# Fitting a helical minibinder to an ACT domain

The surface this binder covers is mostly β-sheet, with hydrophobic side chains, small hydroxyl groups and charged residues lying side by side. It belongs to an ACT domain-containing protein from Alphaproteobacteria.

Target sequence: MLTMLRAEGRVPQSATRVFPTVQTACFSVTADADPGMLSRVLGPVAKRGLVIDRVNALREEGADPVLLIDMQVSGLDDQGRDIVAAVLSQTVGVRSVLVCDKHAGRAA

Starting minibinder, 79 residues: SAEEELKAAVDQFENFVELYKEYLDSGNEREKRSVKRRLHHHKGILENMLDTPAFRELFSKKKDVQKVFDEVLELAKKQ

This is the structural model for those sequences.
């Protein structure tokens, strides 16, 4: 199982942020194409009471079929985002998890 | 709408492109393989959209989107 738990902060540690905004985390999950897999991936997020803004799942056909699941989840701070990524990485059938912050800090 | 779908596909890639580049540059073999699979996925989504004339027309008019697609192709090609 491969886990990529990197998260690039949009605000350096030298700038203190006060609870001004809810950040949206993006999770890209690659998993076995099994009947219960989507539920297993969504469960940990729902169990935490987190708001799922968007989810997309695609069954990729071929010699090594997988289920590609992309989730956007609001209400996570950096620690919560990393914990969710770790839980997903330990889920049976999950092959890889990539996590990042949504493009909220993009220069106009 | 076609514009909303195209924007969603582009944003999905753009959210992760910096991380993809980092792993392709300095990741281990397993990390690189995972990123290559994701890049192939992005390429497939965009190519499939371009099978539809409405998406081709939108694509032809949006230079920002064209640059994203070119970057997807470039990264996927390097393996």
């Amino acid at each position: 199982m491969l886990t990529m738990l990197r998260a690039e902060g949009r605000v350096p540690q030298s700038a203190t942020r006060v609870f001004p905004t809810v950040q949206t985390a993006c999770f890209s999950v690659t998993a076995d194409a099994d009947p219960g897999m989507l539920s297993r991936v969504l469960g940990p997020v729902a169990k935490r009471g987190l708001v799922i803004d968007r989810v997309n799942a695609l069954r990729e056909e071929g010699a090594d079929p997988v289920l590609l699941i992309d989730m956007q989840v609001s209400g996570l701070d950096d620690q919560g985002r990393d914990i969710v990524a770790a839980v997903l990485s330990q889920t049976v059938g999950v092959r890889s998890v990539l996590v990042c912050d949504k493009h909220a800090g993009r220069a106009a | 709408s076609a514009e909303e779908e195209l924007k969603a596909a582009v944003d999905q890639f753009e959210n992760f492109v910096e991380l993809y580049k980092e792993y392709l540059d300095s990741g281990n073999e397993r990390e690189k393989r995972s990123v290559k699979r994701r890049l192939h996925h992005h390429k497939g989504i965009l190519e499939n959209m371009l099978d539809t004339p409405a998406f081709r027309e939108l694509f032809s008019k949006k230079k920002d989107v064209q640059k994203v697609f070119d970057e997807v192709l470039e990264l996927a090609k390097k393996q």

Every complex described here is a computed model, and every outcome is a prediction rather than a measurement.

At the start, F16 on binder helix 1 rests against target C26, F27, S28 and L98 through C100, while R38 on helix 2 pairs with target D70. Target residues are always labeled as such; all others are the binder's. Each design adds swaps to the incumbent, the best design so far, and they carry forward only if it takes the incumbent's place.

## The two helices facing the sheet

E14M/Y20F/R30I scores below the starting design. Before the swaps, E14 forms a salt bridge with target R106, Y20 touches target L98, and R30 lies against target L2. Each swap removes a polar group, but the new complex cannot be modeled reliably, so the cause stays open.

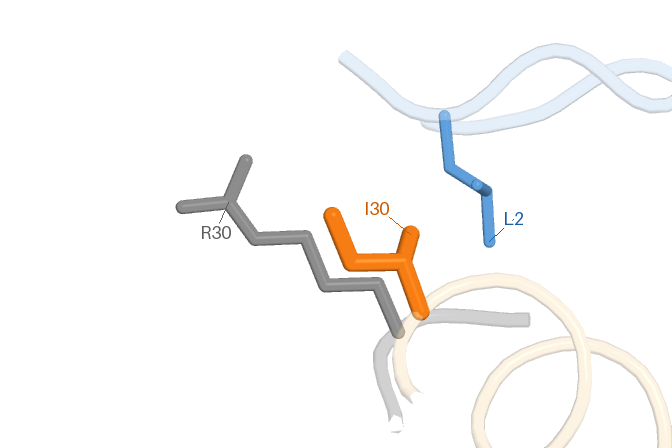
R30I near target L2, with the variant overlaid on the earlier pose, the old side chain gray, the new one orange and the target blue. Each close-up shows one of several predicted models, with close polar atoms joined by dashes; the text follows the consensus of the predictions, so the two can differ.

E22W/E31D/R38N is expected to hurt. In the incumbent, E22 pairs with target R6, E31 touches target M4, and R38 bonds to target S28 and D70. The variant's placement is uncertain, though a short, neutral asparagine plausibly cannot do arginine's job.

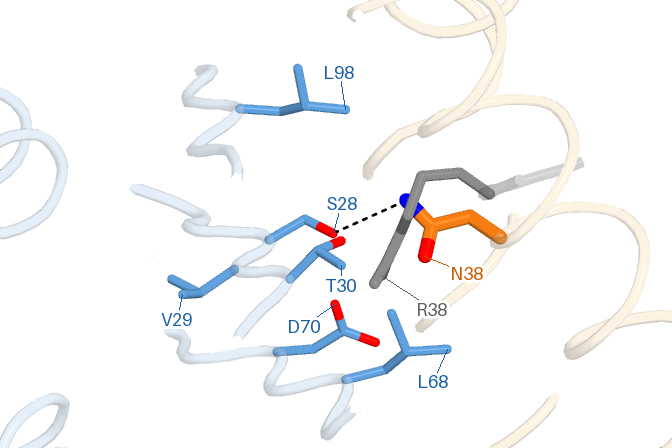
R38N beside target S28, D70 and their neighbors.

R37Y/H40N is predicted to be damaging. R37 forms salt bridges with target E60 and D64, whereas H40 only grazes target E60. No dependable pose emerges, but losing a positive charge beside these acids is a reasonable suspect.

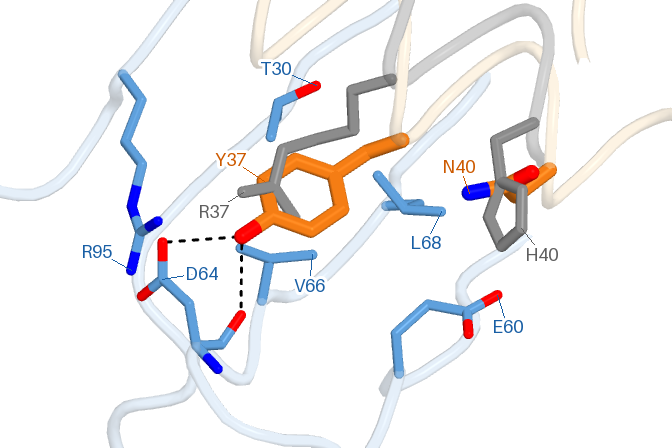
R37Y/H40N with target E60, D64, V66 and R95.

F16H/L19M/K21V scores above the start and becomes the incumbent. The binder shifts, and M19 packs against target S28, L98, V99 and C100, much of the patch F16 previously covers, in place of L19's contact with target R6. H16 hydrogen-bonds to target D70, while position 21 has no lasting contact either way.

Y23 and R30 gain bonds to the target backbone, N15 loses one, and Y20 leaves target L98. Flexible methionine and polar histidine may divide this mixed surface between them, although neither swap is tested alone.

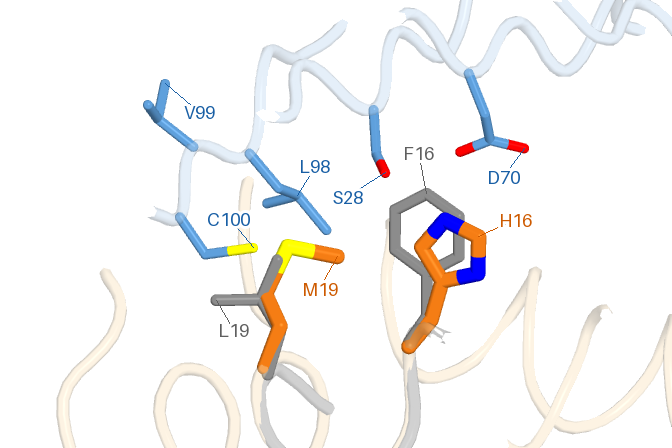
F16H/L19M among target S28, D70, L98, V99 and C100, with the old binder overlaid on the new pose.

With Y23W/S34A, the design falls far below the incumbent. Y23 lies on target L98 and hydrogen-bonds to the backbone of target V99, and S34 bonds to target S96. Both hydroxyls disappear, which may explain why the model finds no convincing placement.

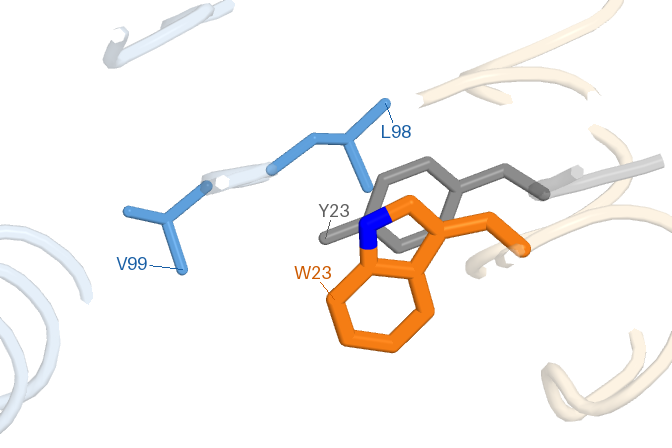
Y23W next to target L98 and V99.

## The flanks of helix 1 and the polar center

A8N/D25K is predicted to be advantageous, and both swaps carry forward. Where A8 has no stable partner, N8 packs against target R54 and hydrogen-bonds to it, suggesting that the amide usefully extends the interface. Position 25 stays out of contact. Elsewhere, S34 gains packing with target L98 and R37 loses it with target V66.

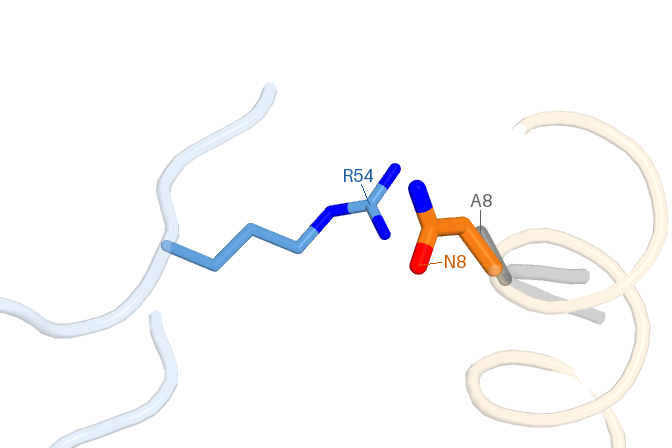
A8N beside target R54, with the old binder overlaid on the new pose.

E14D/R38Q is expected to hurt badly. R38 hydrogen-bonds to target S28 and the backbone of target V29, lies along target L68 and L98, and pairs with target D70. In a shifted pose, Q38 manages only target T30 and L98. D14 gains a salt bridge to target R106, apparently too little compensation.

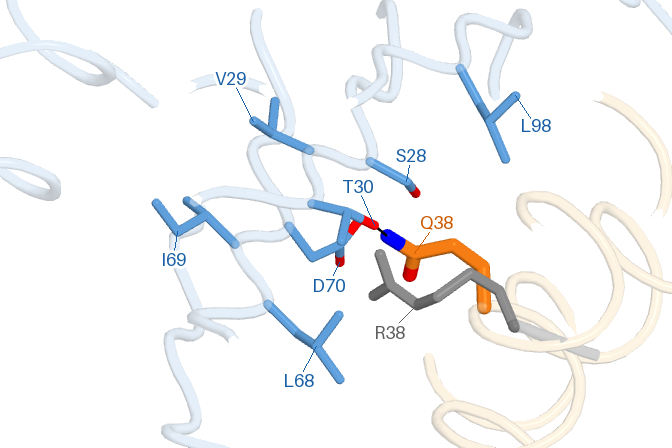
R38Q with target S28, V29, T30, D70 and L98.

H16N/E18I scores far below the incumbent. H16, now hydrogen-bonded to target S28, gives way to an asparagine that merely brushes target S28 and D70, and I18 lacks E18's packing against target C100. The binder moves, gaining contacts on helix 2 while losing others on helix 1. Asparagine may be too short to stand in for histidine.

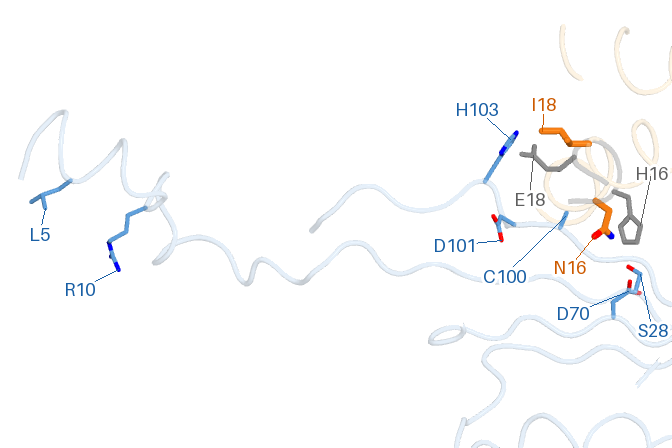
H16N/E18I with target S28, D70, C100 and nearby residues.

The prediction for H16Y/V65S/V68Q is strongly damaging. Tyrosine may be too large for H16's place against target S28. On helix 4, V65 has no stable target contact and V68 just skims target L2, so polar replacements might instead disturb the binder's fold. Without a trustworthy pose, both ideas remain guesses.

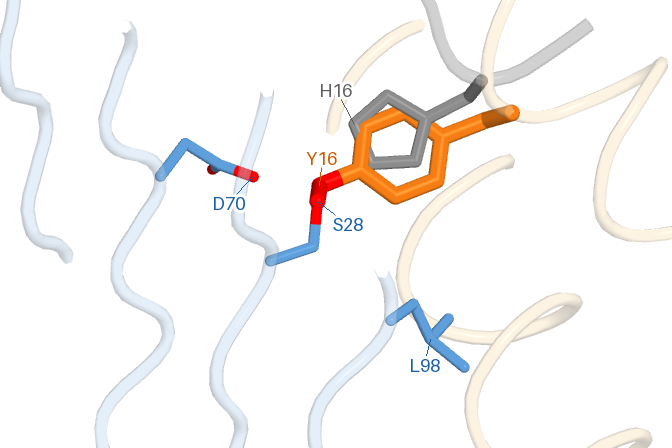
H16Y near target S28, D70 and L98.

## The middle of helix 2

E14L/S34Y/V35K lands far below the incumbent. E14 has no lasting contact, but S34 and V35 both sit against target L98. A bulky ring and a charge probably fit poorly beside that leucine, though the variant's position is too uncertain to show it.

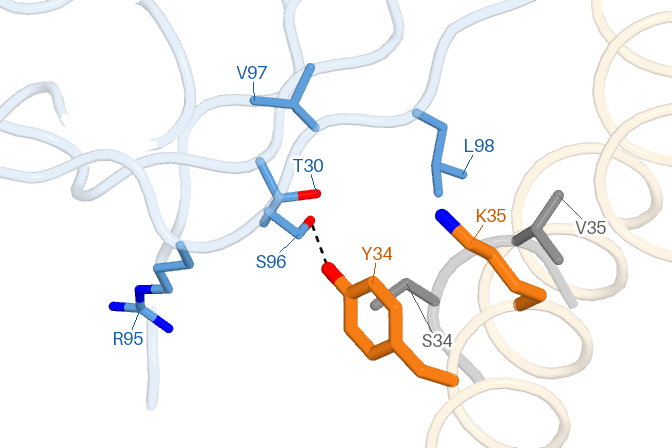
S34Y/V35K facing target T30 and R95 through L98.

K7M/R38E is predicted to be damaging. Position 7 stays clear of the target. As the pose shifts, E38 hydrogen-bonds to target T30 but puts a negative charge near target D70, likely turning attraction into repulsion.

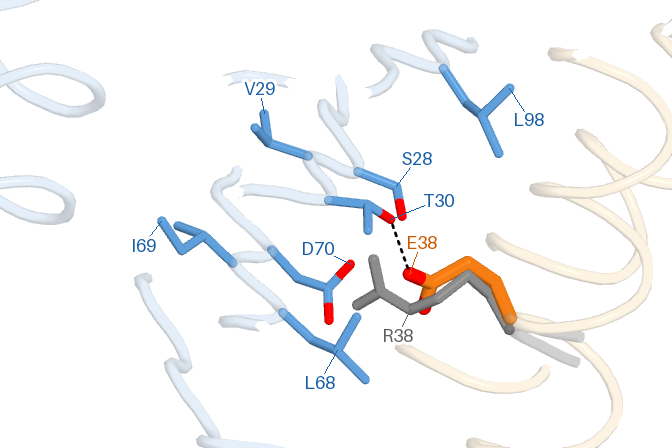
R38E with target S28, T30, L68 and D70.

E14Q/V35A is expected to help, making it the new incumbent. Position 14 has no stable contact before or after, and the smaller A35 hardly reaches target L98, so local contacts do not explain the gain.

The binder's resettling may matter more. Q12 bonds to target Q72, Y20 bonds to target S28, and H16 packs against target D70. In exchange, N8 loses its packing with target R54, D11 its salt bridge with target K102, and H16 its bond to target S28.

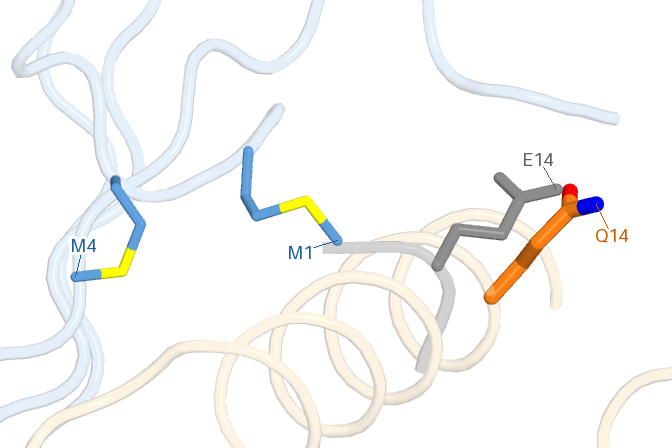
E14Q with target M1 and M4.

## The rim and the helices beyond it

K63P/D64K scores below the incumbent. These helix 4 positions make no lasting target contact in either form. Y20 loses a hydrogen bond to target D70, so any effect appears indirect.

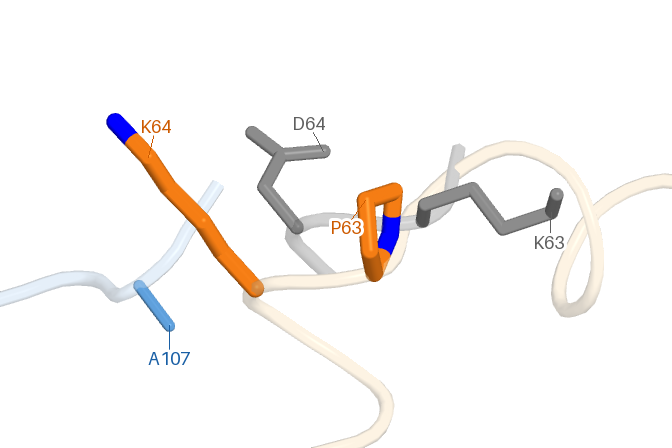
Binder swaps K63P/D64K with target A107, the old binder overlaid on the new pose.

S34M/R37K is expected to hurt severely. S34 hydrogen-bonds to target T30 and S96, while R37 engages target E60, D64 and V66. Methionine lacks the hydroxyl, and lysine keeps the charge but not arginine's broad hydrogen-bonding group. Either loss could matter, and no reliable pose is available to separate them.

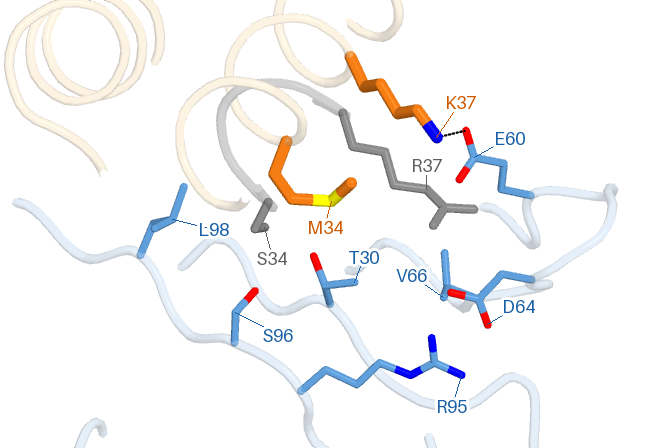
S34M/R37K among target T30, E60, D64 and S96.

E18S/H41R/K62Y comes in below the incumbent. H41 packs against target L58 and L68; R41 keeps the latter and adds a salt bridge with target E60. Position 18 stays marginal and position 62 out of contact. The shifted binder gains bonds through N8 and D11 but loses contacts through Q12, H16 and Y20. New salt bridges need not improve the whole interface.

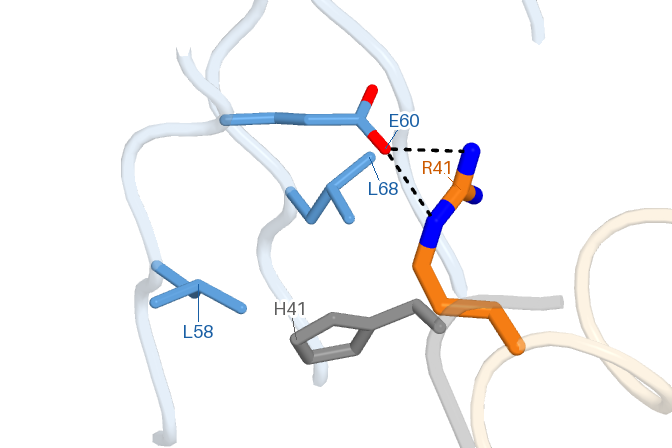
H41R beside target L58, E60 and L68.

Y23G/S26M is predicted to be damaging. Glycine gives up Y23's packing with target L98 and its bond to the backbone of target V99, and the pose shifts. Position 26 makes no stable contact either way, so the missing tyrosine is the likelier cause.

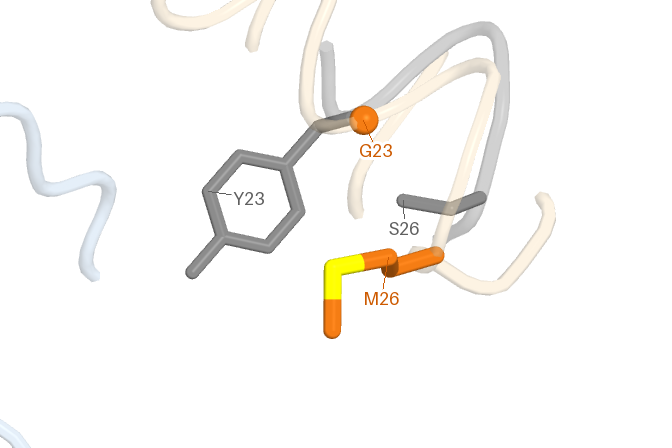
Y23G/S26M, with the old binder overlaid on the new pose and no target residue close enough to draw.

E22K/K61E/K63P scores above the incumbent and replaces it. Unlike E22, which has no stable partner at this stage, K22 can donate a hydrogen bond and makes one to the backbone of target V99. Positions 61 and 63 stay off the target.

The pose shifts, giving N8, D11 and N15 contacts with target R54, K102 and C26, respectively, while Q12, H16 and Y20 lose others. K22 is a plausible contributor but is not isolated. K63P appears in both a losing and a winning design, so its own effect is unknown.

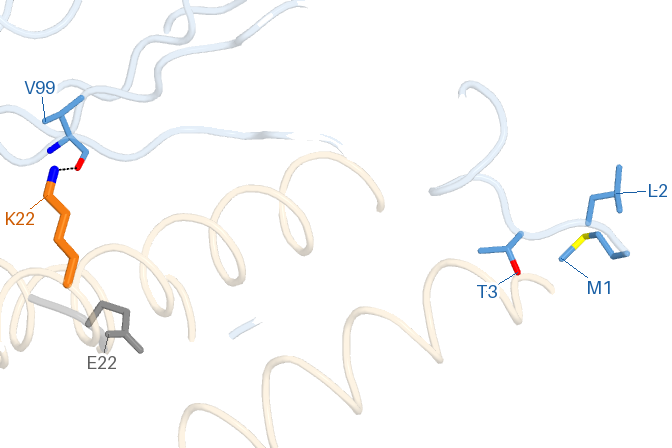
E22K with target M1, L2, T3 and V99.

## The whole interface

The best design carries A8N/E14Q/F16H/L19M/K21V/E22K/D25K/V35A/K61E/K63P. It scores far above the start, and its interface is predicted with confidence.

Final sequence: SAEEELKNAVDQFQNHVEMYVKYLKSGNEREKRSAKRRLHHHKGILENMLDTPAFRELFSEKPDVQKVFDEVLELAKKQ

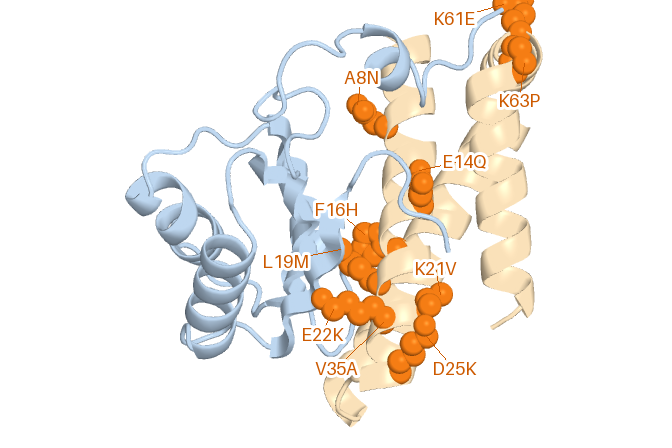
The final complex, with the target pale blue, the binder pale orange and side chains that differ from the start as orange spheres.

The predictions favor a polar center bordered by hydrophobic packing. Target S28 and D70 are best served by a long, positive arginine at binder position 38 and a compact, hydrogen-bonding histidine at 16, supported by H42. The patch around target L98 suits a flexible methionine at 19 and a tyrosine at 23 that also bonds to the backbone. A small hydroxyl at 34 reaches target S96, and H41 covers target L68. N8, D11 and K22 supply polar side chains at the rim.

The predictions disfavor neutral or acidic replacements at 38, asparagine or tyrosine at 16, and designs that give up Y23 or S34. Keeping R37 is also favored, although it is not among the final contacts. Because every swap arrives with others, these preferences are inferences, firmest where several different replacements point the same way.